The target is dephospho-CoA kinase from Ignicoccus.

Target sequence: MVKLIIVTTGLPGSGKGTFAKVAEQLKIPVIVMGDIVRSEVVRRGLDLTPENIRRVALQLREEEGSIAVAKRVAEKIRGLESCAVVIDGVRSLDEVEVFRKLGKVVIISIEAPFEVRLGRVLKRGRVDDVSEEELRKRDELEISLGIDKVMRNAEIVIENVSTLQDFVDKSKRLLSELLRTYCY

Starting nanobody, numbered sequentially like the target: QVQLQESGGGLVQAGGSLRLSCAASGRTFSPNLMGWYRQAPGKERELVATISFLRDTDYADSVRGRFTIARDNAKNTVYLQMNSLNPEDTAVYYCNAEFKHVSLGETYDYWGQGTQVTVSS

Modelled complex:
Amino acid sequence: MVKLIIVTTGLPGSGKGTFAKVAEQLKIPVIVMGDIVRSEVVRRGLDLTPENIRRVALQLREEEGSIAVAKRVAEKIRGLESCAVVIDGVRSLDEVEVFRKLGKVVIISIEAPFEVRLGRVLKRGRVDDVSEEELRKRDELEISLGIDKVMRNAEIVIENVSTLQDFVDKSKRLLSELLRTYCY
Amino acid sequence: QVQLQESGGGLVQAGGSLRLSCAASGRTFSPNLMGWYRQAPGKERELVATISFLRDTDYADSVRGRFTIARDNAKNTVYLQMNSLNPEDTAVYYCNAEFKHVSLGETYDYWGQGTQVTVSS
Repeated sequence: MVKLIIVTTGLPGSGKGTFAKVAEQLKIPVIVMGDIVRSEVVRRGLDLTPENIRRVALQLREEEGSIAVAKRVAEKIRGLESCAVVIDGVRSLDEVEVFRKLGKVVIISIEAPFEVRLGRVLKRGRVDDVSEEELRKRDELEISLGIDKVMRNAEIVIENVSTLQDFVDKSKRLLSELLRTYCY
Repeated sequence: QVQLQESGGGLVQAGGSLRLSCAASGRTFSPNLMGWYRQAPGKERELVATISFLRDTDYADSVRGRFTIARDNAKNTVYLQMNSLNPEDTAVYYCNAEFKHVSLGETYDYWGQGTQVTVSS
């Protein structure tokens, strides 16, 4: 029975993927919100194309409101045997409130300044200069959709401003502390 | 809104000990950094000690080795164990909780109302 629900948030390039991988190394299940949409595309008998994924995401929002995906995640959480779960890709406080009905929610904001996030994007093999302007536009879009509200309601902020190994170590320490606090 | 309530202050003789507590309440915030500051009459508020959620600590030089900060994350409570007190430790002690959102360029600080510590010689 899940007792601890870890919700991660953060702007593009902040390190959410690395945090999720660390959680998996500690045997904490990770549910990716986007995977729920992909599963719904398949359930509706549609091909897994970027267009169908976007269309189904919009249809779910129109049909069931902003918590459509969160409701499906809630059902997956009820079926888990683990004490903790990481939910990756939450974009609204309405979704968080769905999860608070199931267990203790801890929102973790994974953060780095724009310049740091840009440097990481460029080093990962992205070499075109459109990446700077594109990252700025992605930040503006995410904020316009409300990610900043989720970030401001985070109980824990973890900074990813140094090396990859430093962030991996911080993530392990944070997740281990949360398990000790809420699971043991 | 986060609210901070200090307790544990009082009058103590030099060489004695006190333990301060600060409980955070309100929304379900676990501040990334909590700490204690103090202000003696006529002086500026100064840092005493801080502790992160991951229990990394920092101390002012004047209290290092005598004071110990600790944190109970389940209760959002921070403690300051003050040993070997001297009259220069006399001050109002304030609890602080800080969130810093480097991705957003924002800092939020929450402060308690303070608790008096008086050390007599």

All structures and binding effects described here come from computation rather than measurement.

## Candidate 1: the CDR3 tip

Val102Ile, Ser103Arg and Leu104Asp in the binder are predicted to weaken binding. In the starting design, Val102 and Ser103 hydrogen-bond through their backbones to target Glu111, while Leu104 rests against target Asp148, Met151 and Arg152. After mutation, the pose shifts and those bonds disappear: Ile102 retains only target Glu159, and Arg103 and Asp104 merely graze the surface. Larger or charged residues may fit this site poorly.

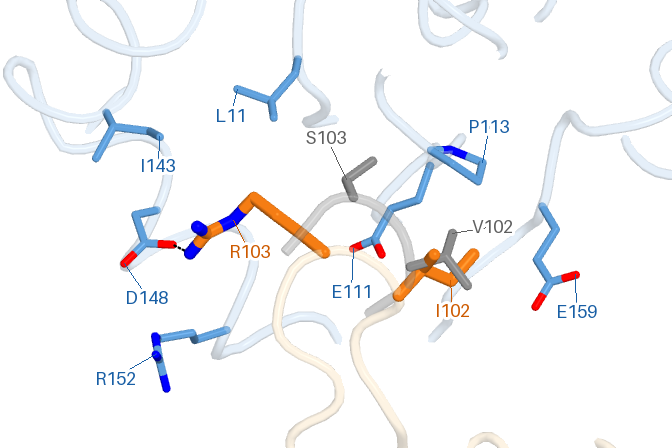
Val102Ile and Ser103Arg near target Glu111, Pro113 and Glu159, with old side chains in gray, new ones in orange and target residues in blue. The close-ups each come from a single predicted structure, whose polar contacts are dashed; the text follows the consensus of the predictions, so the two can differ.

## Candidate 2: positions 55 and 99

With Arg55Tyr and Phe99Leu, the nanobody is predicted to bind more tightly. In CDR2, Arg55 forms a salt bridge with target Glu177, whereas Tyr55 lies against that residue and hydrogen-bonds to both it and target Arg180. A neutral, polar ring plausibly suits a site bearing both charges. In CDR3, position 99 exchanges target Glu155 for Val157. The two contributions cannot be separated, and both mutations enter the current lead.

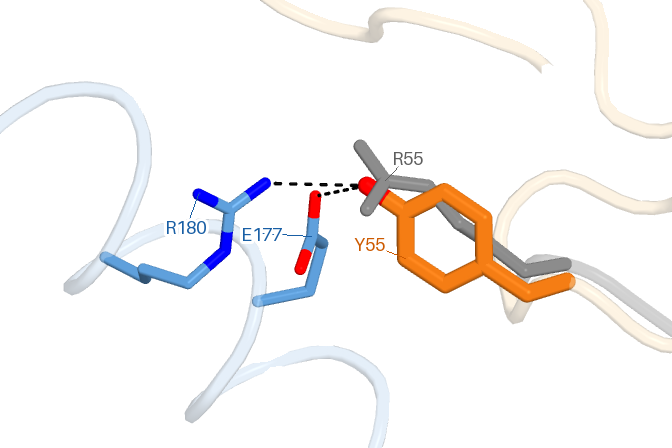
Arg55Tyr beside target Glu177 and Arg180.

## Candidate 3: positions 28, 98 and 99

The Thr28Val, Glu98Arg and Leu99Phe mutant looks like an improvement in the predictions. The restored Phe99 returns to target Glu155, which Val28 in CDR1 touches more lightly than Thr28 does. Position 98 has no stable contact in either form. Elsewhere, binder Ser30 and Tyr108 gain hydrogen bonds to target Tyr182 and Arg152, respectively, and binder Asn32 settles against target Ile156. The benefit may therefore be indirect. All three mutations are carried forward.

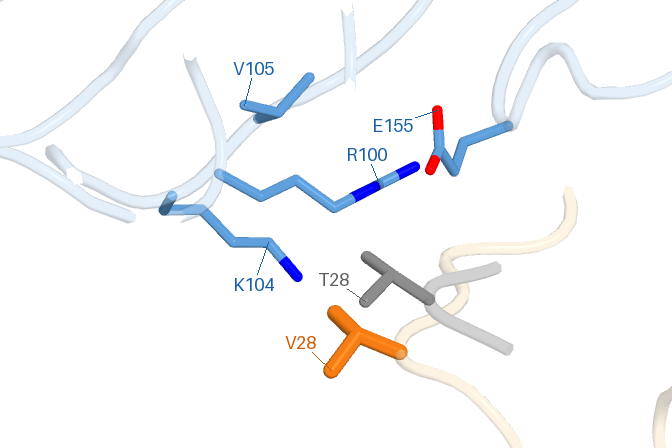
Thr28Val near target Arg100, Lys104 and Glu155.

## Candidate 4: position 54

Under Leu54Thr, interaction with the target is expected to be favoured. Threonine preserves the backbone hydrogen bond to target Arg173 and the packing on Arg173 and Leu174, but gives up leucine's contact with Glu177. Binder Tyr108 also loses its packing on target Arg152. These losses do not explain the gain, although a smaller, more polar residue may sit more comfortably beside this charged helix. Thr54 joins the current lead.

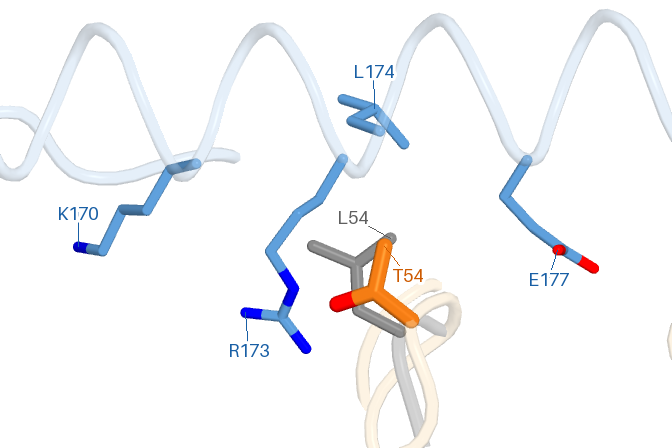
Leu54Thr beside target Arg173, Leu174 and Glu177.

## Candidate 5: two lysines in CDR3

Val102Lys and Ser103Lys in the binder greatly weaken predicted binding, and no reliable complex emerges. In the current lead, Val102 nestles against target Glu111, Ala112, Pro113 and Glu159, and Ser103 bonds to Glu111 and the Ala112 backbone. Although the nearby acids might seem to invite lysines, long side chains probably cannot preserve so close an approach.

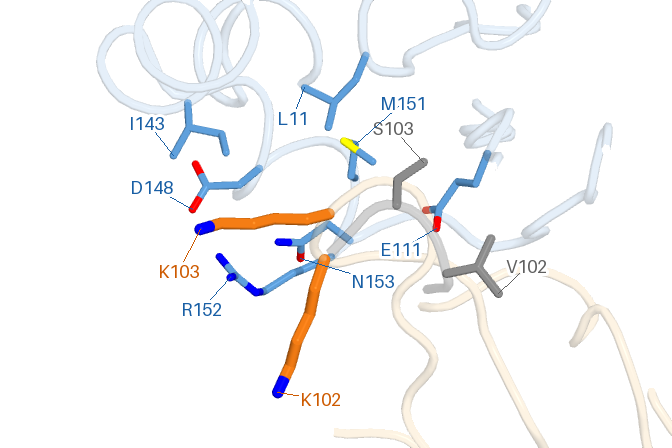
Val102Lys and Ser103Lys laid onto the earlier pose, near target Glu111, Asp148 and Met151.

## Candidate 6: positions 53, 100 and 104

With Phe53Leu, Lys100Glu and Leu104Asp, the nanobody is predicted to bind far more loosely, and its placement is uncertain. Phe53 normally covers target Ile156, Leu174, Glu177 and Leu178, a largely hydrophobic patch that leucine may fill less well. The other mutations could also introduce repulsion, since Lys100 lies near target Glu111 and Glu159, and Leu104 contacts target Asp148.

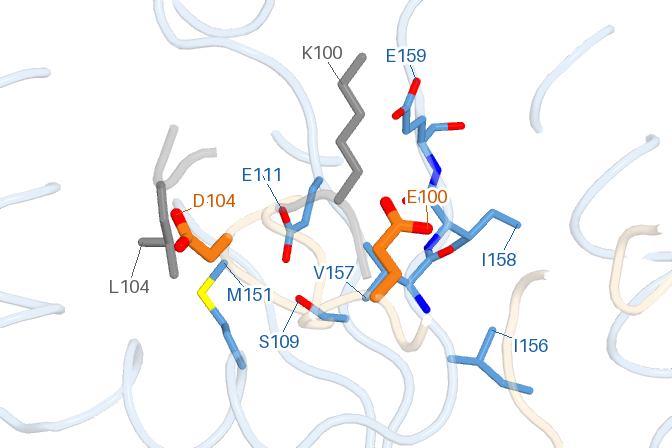
Leu104Asp and Lys100Glu laid onto the earlier pose, near target Glu111, Met151 and Glu159.

## Candidate 7: two prolines in CDR3

The Val102Pro, Ser103Val and Leu104Pro mutant looks like a large step backward, with no dependable modelled pose. Proline restricts the backbone and lacks an amide hydrogen, while valine lacks serine's hydroxyl. Together they probably disrupt the loop's hydrogen bonding to target Glu111 and Ala112 and its packing around Met151.

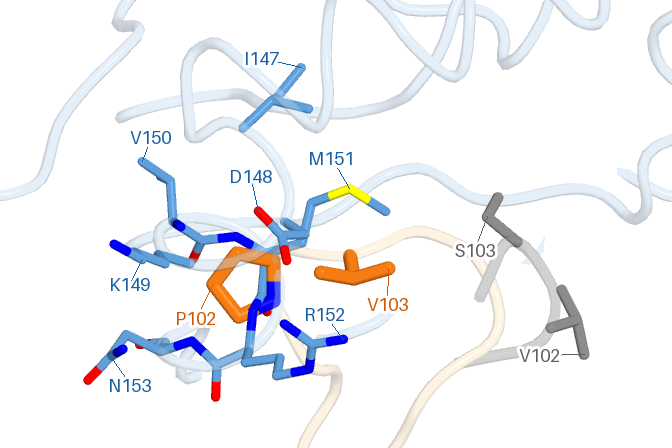
Val102Pro and Ser103Val laid onto the earlier pose, near target Asp148, Met151 and Arg152.

## Candidate 8: positions 53 and 103

Under Phe53Leu and Ser103Pro, interaction is predicted to be strongly disfavoured, and the binding mode is unresolved. Proline cannot donate the hydrogen bonds that serine can offer target Glu111 and Ala112, and leucine presents less surface to the patch around target Leu174. Either change could account for the result.

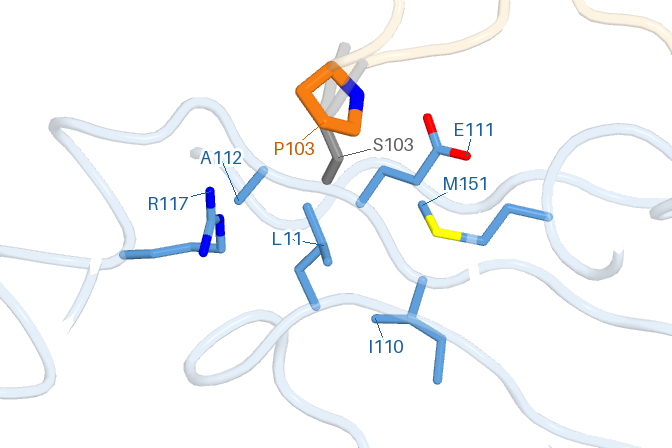
Ser103Pro near target Glu111, Ala112 and Met151.

## Candidate 9: three aromatic exchanges

Phe29Tyr, Tyr55Phe and Tyr108Phe in the binder leave predicted binding essentially as it is. Phe29 packs against target Lys104 and Tyr182, whereas Tyr29 only brushes Lys104 and Glu155. Phe55 still rests on target Glu177 without the hydrogen bond, and Phe108 loses the bond to target Arg152. The two lost hydroxyls appear dispensable, at least in this combination. The current lead is retained.

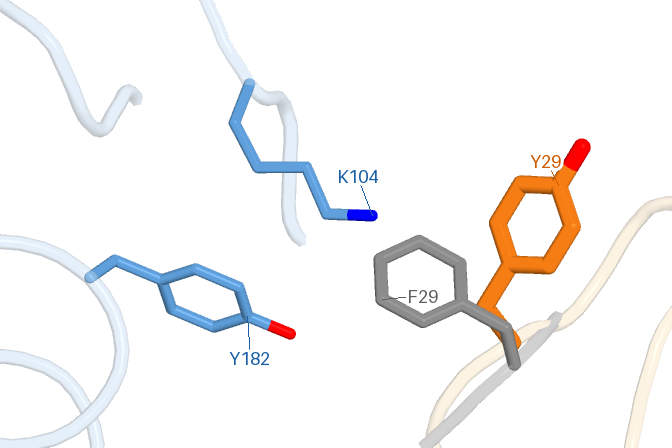
Phe29Tyr beside target Lys104 and Tyr182.

## Candidate 10: positions 29 and 100

With Phe29Tyr and Lys100Ile, the nanobody is expected to bind much more loosely. The pose moves, Tyr29 finds no lasting contact, and binder Val28 no longer packs on target Glu155. Ile100 skims only target Glu111, whereas lysine also reaches Val157 and Glu159. Because Tyr29 is tolerated in candidate 9, losing a positive charge near these acids is a plausible cause, though an unproven one.

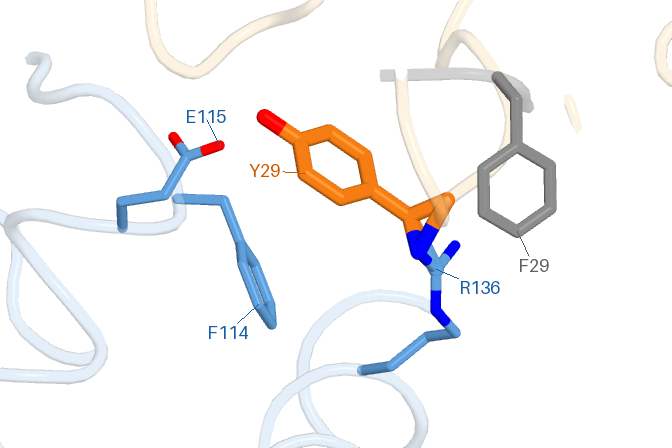
Phe29Tyr with the old binder laid onto the new pose, near target Phe114, Glu115 and Arg136.

## Candidate 11: positions 29, 30 and 103

The Phe29Leu, Ser30Met and Ser103Lys mutant looks like a major setback in the predictions and yields no trustworthy pose. Leu29 removes the ring that meets target Lys104 and Tyr182, and Met30 adds bulk where serine lightly touches target Glu155, Ile156 and Tyr182. Lys103, shared with candidate 5, may again disturb the bonding around target Glu111.

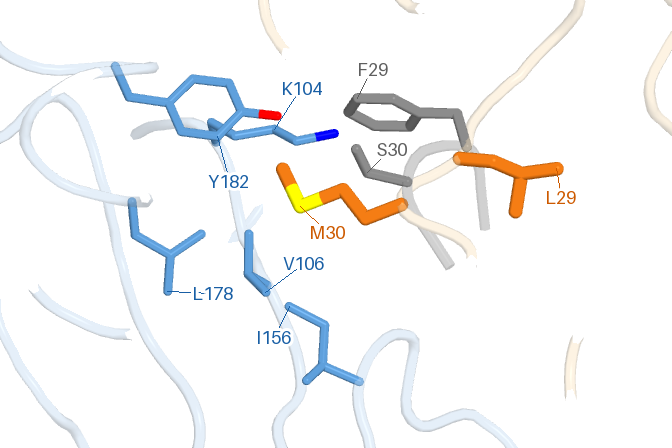
Ser30Met and Phe29Leu near target Lys104, Ile156 and Tyr182.

## Candidate 12: an aspartate and two glycines

Under Asn32Asp, His101Gly and Glu106Gly, interaction is computed to be heavily disfavoured, leaving the orientation undetermined. Asn32 packs on target Ile156 and hydrogen-bonds to the Val157 backbone, a role that charged aspartate may fill poorly. The glycines remove the side chains that bond to target Glu111 (His101) and form a salt bridge with target Arg152 (Glu106), and may also make CDR3 more flexible.

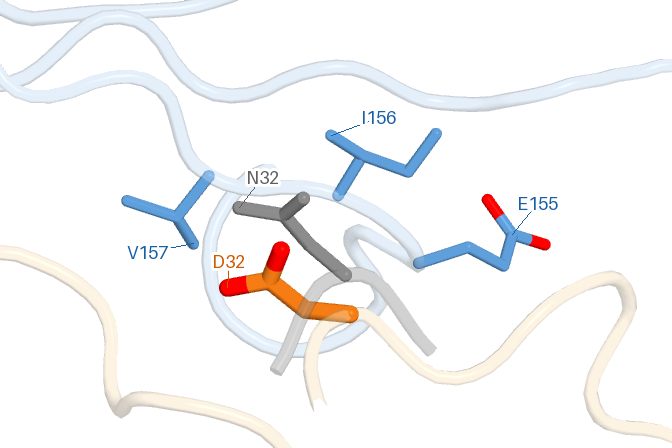
Asn32Asp beside target Glu155, Ile156 and Val157.

## Candidate 13: positions 56 and 101

Asp56Gln and His101Tyr in the binder substantially weaken predicted binding. Gln56 cannot keep aspartate's salt bridge with target Arg173, and binder Thr54 loses its backbone bond to the same residue. Tyr101 reaches further than histidine, adding target Met151, Arg152 and Val157 and a bond to the Arg152 backbone, but forfeits the hydrogen bond to Glu111. The broader contact apparently does not compensate for the lost polar pairings.

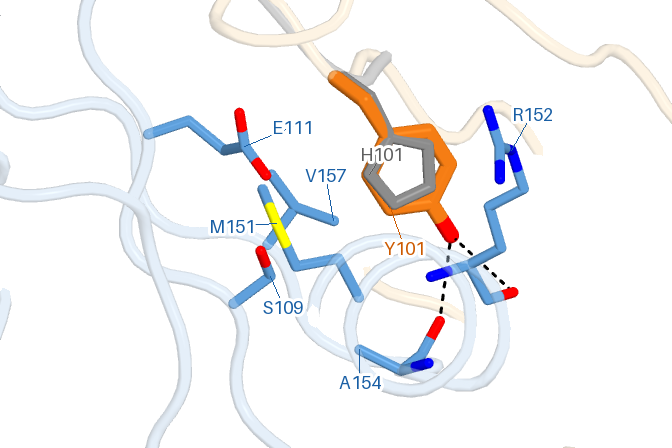
His101Tyr among target Glu111, Met151, Arg152 and Val157.

## Candidate 14: positions 31 and 100

With Pro31His and Lys100Arg, the nanobody is predicted to bind far less tightly. His31 forms a backbone-to-backbone hydrogen bond with target Glu155, which proline hardly touches, but binder Asn32 loses its packing on target Ile156. Arg100 retains lysine's charge and faint contacts. These changes scarcely explain so large an effect, although proline may help hold CDR1 in shape.

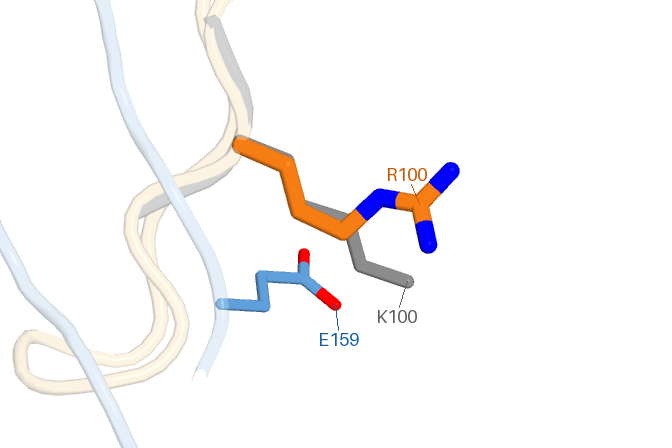
Lys100Arg near target Glu159.

## Candidate 15: positions 27 and 55

The Arg27Tyr and Tyr55Arg mutant looks like a step backward in the predictions. Tyr27 trades a salt bridge with target Glu97 for hydrogen bonds to Glu97 and Arg100, and avoids arginine's like-charge approach to Arg100. Arg55 regains its salt bridge with target Glu177 but sits close to the positive Arg180, and binder Thr54 loses its bond to target Arg173. Together with candidates 2 and 9, this suggests that position 55 prefers an uncharged ring.

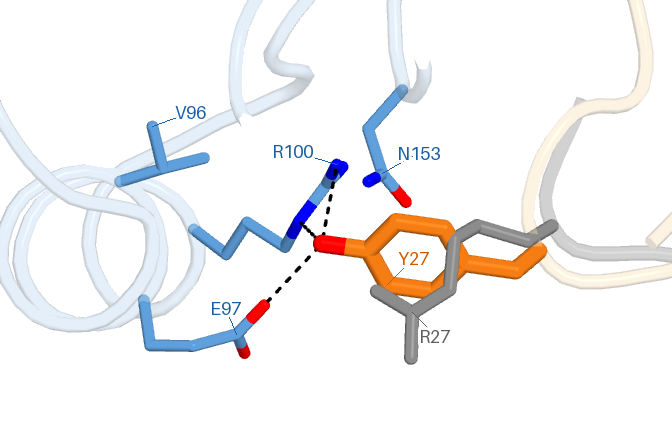
Arg27Tyr beside target Glu97 and Arg100.

## What the target asks of a binder

The best design overall is candidate 4, which carries Thr28Val, Leu54Thr, Arg55Tyr and Glu98Arg. It is predicted to bind far better than the starting nanobody, with a confidently modelled interface.

Final sequence: QVQLQESGGGLVQAGGSLRLSCAASGRVFSPNLMGWYRQAPGKERELVATISFTYDTDYADSVRGRFTIARDNAKNTVYLQMNSLNPEDTAVYYCNARFKHVSLGETYDYWGQGTQVTVSS

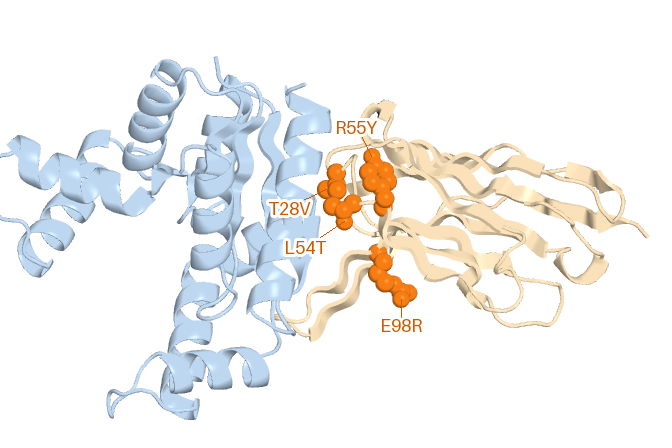
The final complex, with the target in pale blue, the binder in pale orange and side chains that differ from the start as orange spheres.

In CDR3, the predictions favour His101 and the compact Val102 and Ser103 around target Glu111, hydrophobic Leu104 against target Met151, and acidic Glu106 opposite target Arg152. In CDR2, they favour aromatic Phe53 over target Ile156, Leu174 and Leu178, small Thr54 and acidic Asp56 at target Arg173, and a neutral ring at position 55 beside target Glu177. CDR1 contributes Arg27 opposite target Glu97, a ring at position 29 near target Lys104, and Asn32 along the target's Ile156 and Val157.

The predictions argue against long, charged or proline residues at binder positions 102 to 104, against removing the salt bridges to target Arg152 and Arg173, and against replacing binder Lys100 despite its slight contacts. Only Leu54Thr is tested alone, so the other preferences remain inferences from contacts and combined mutations.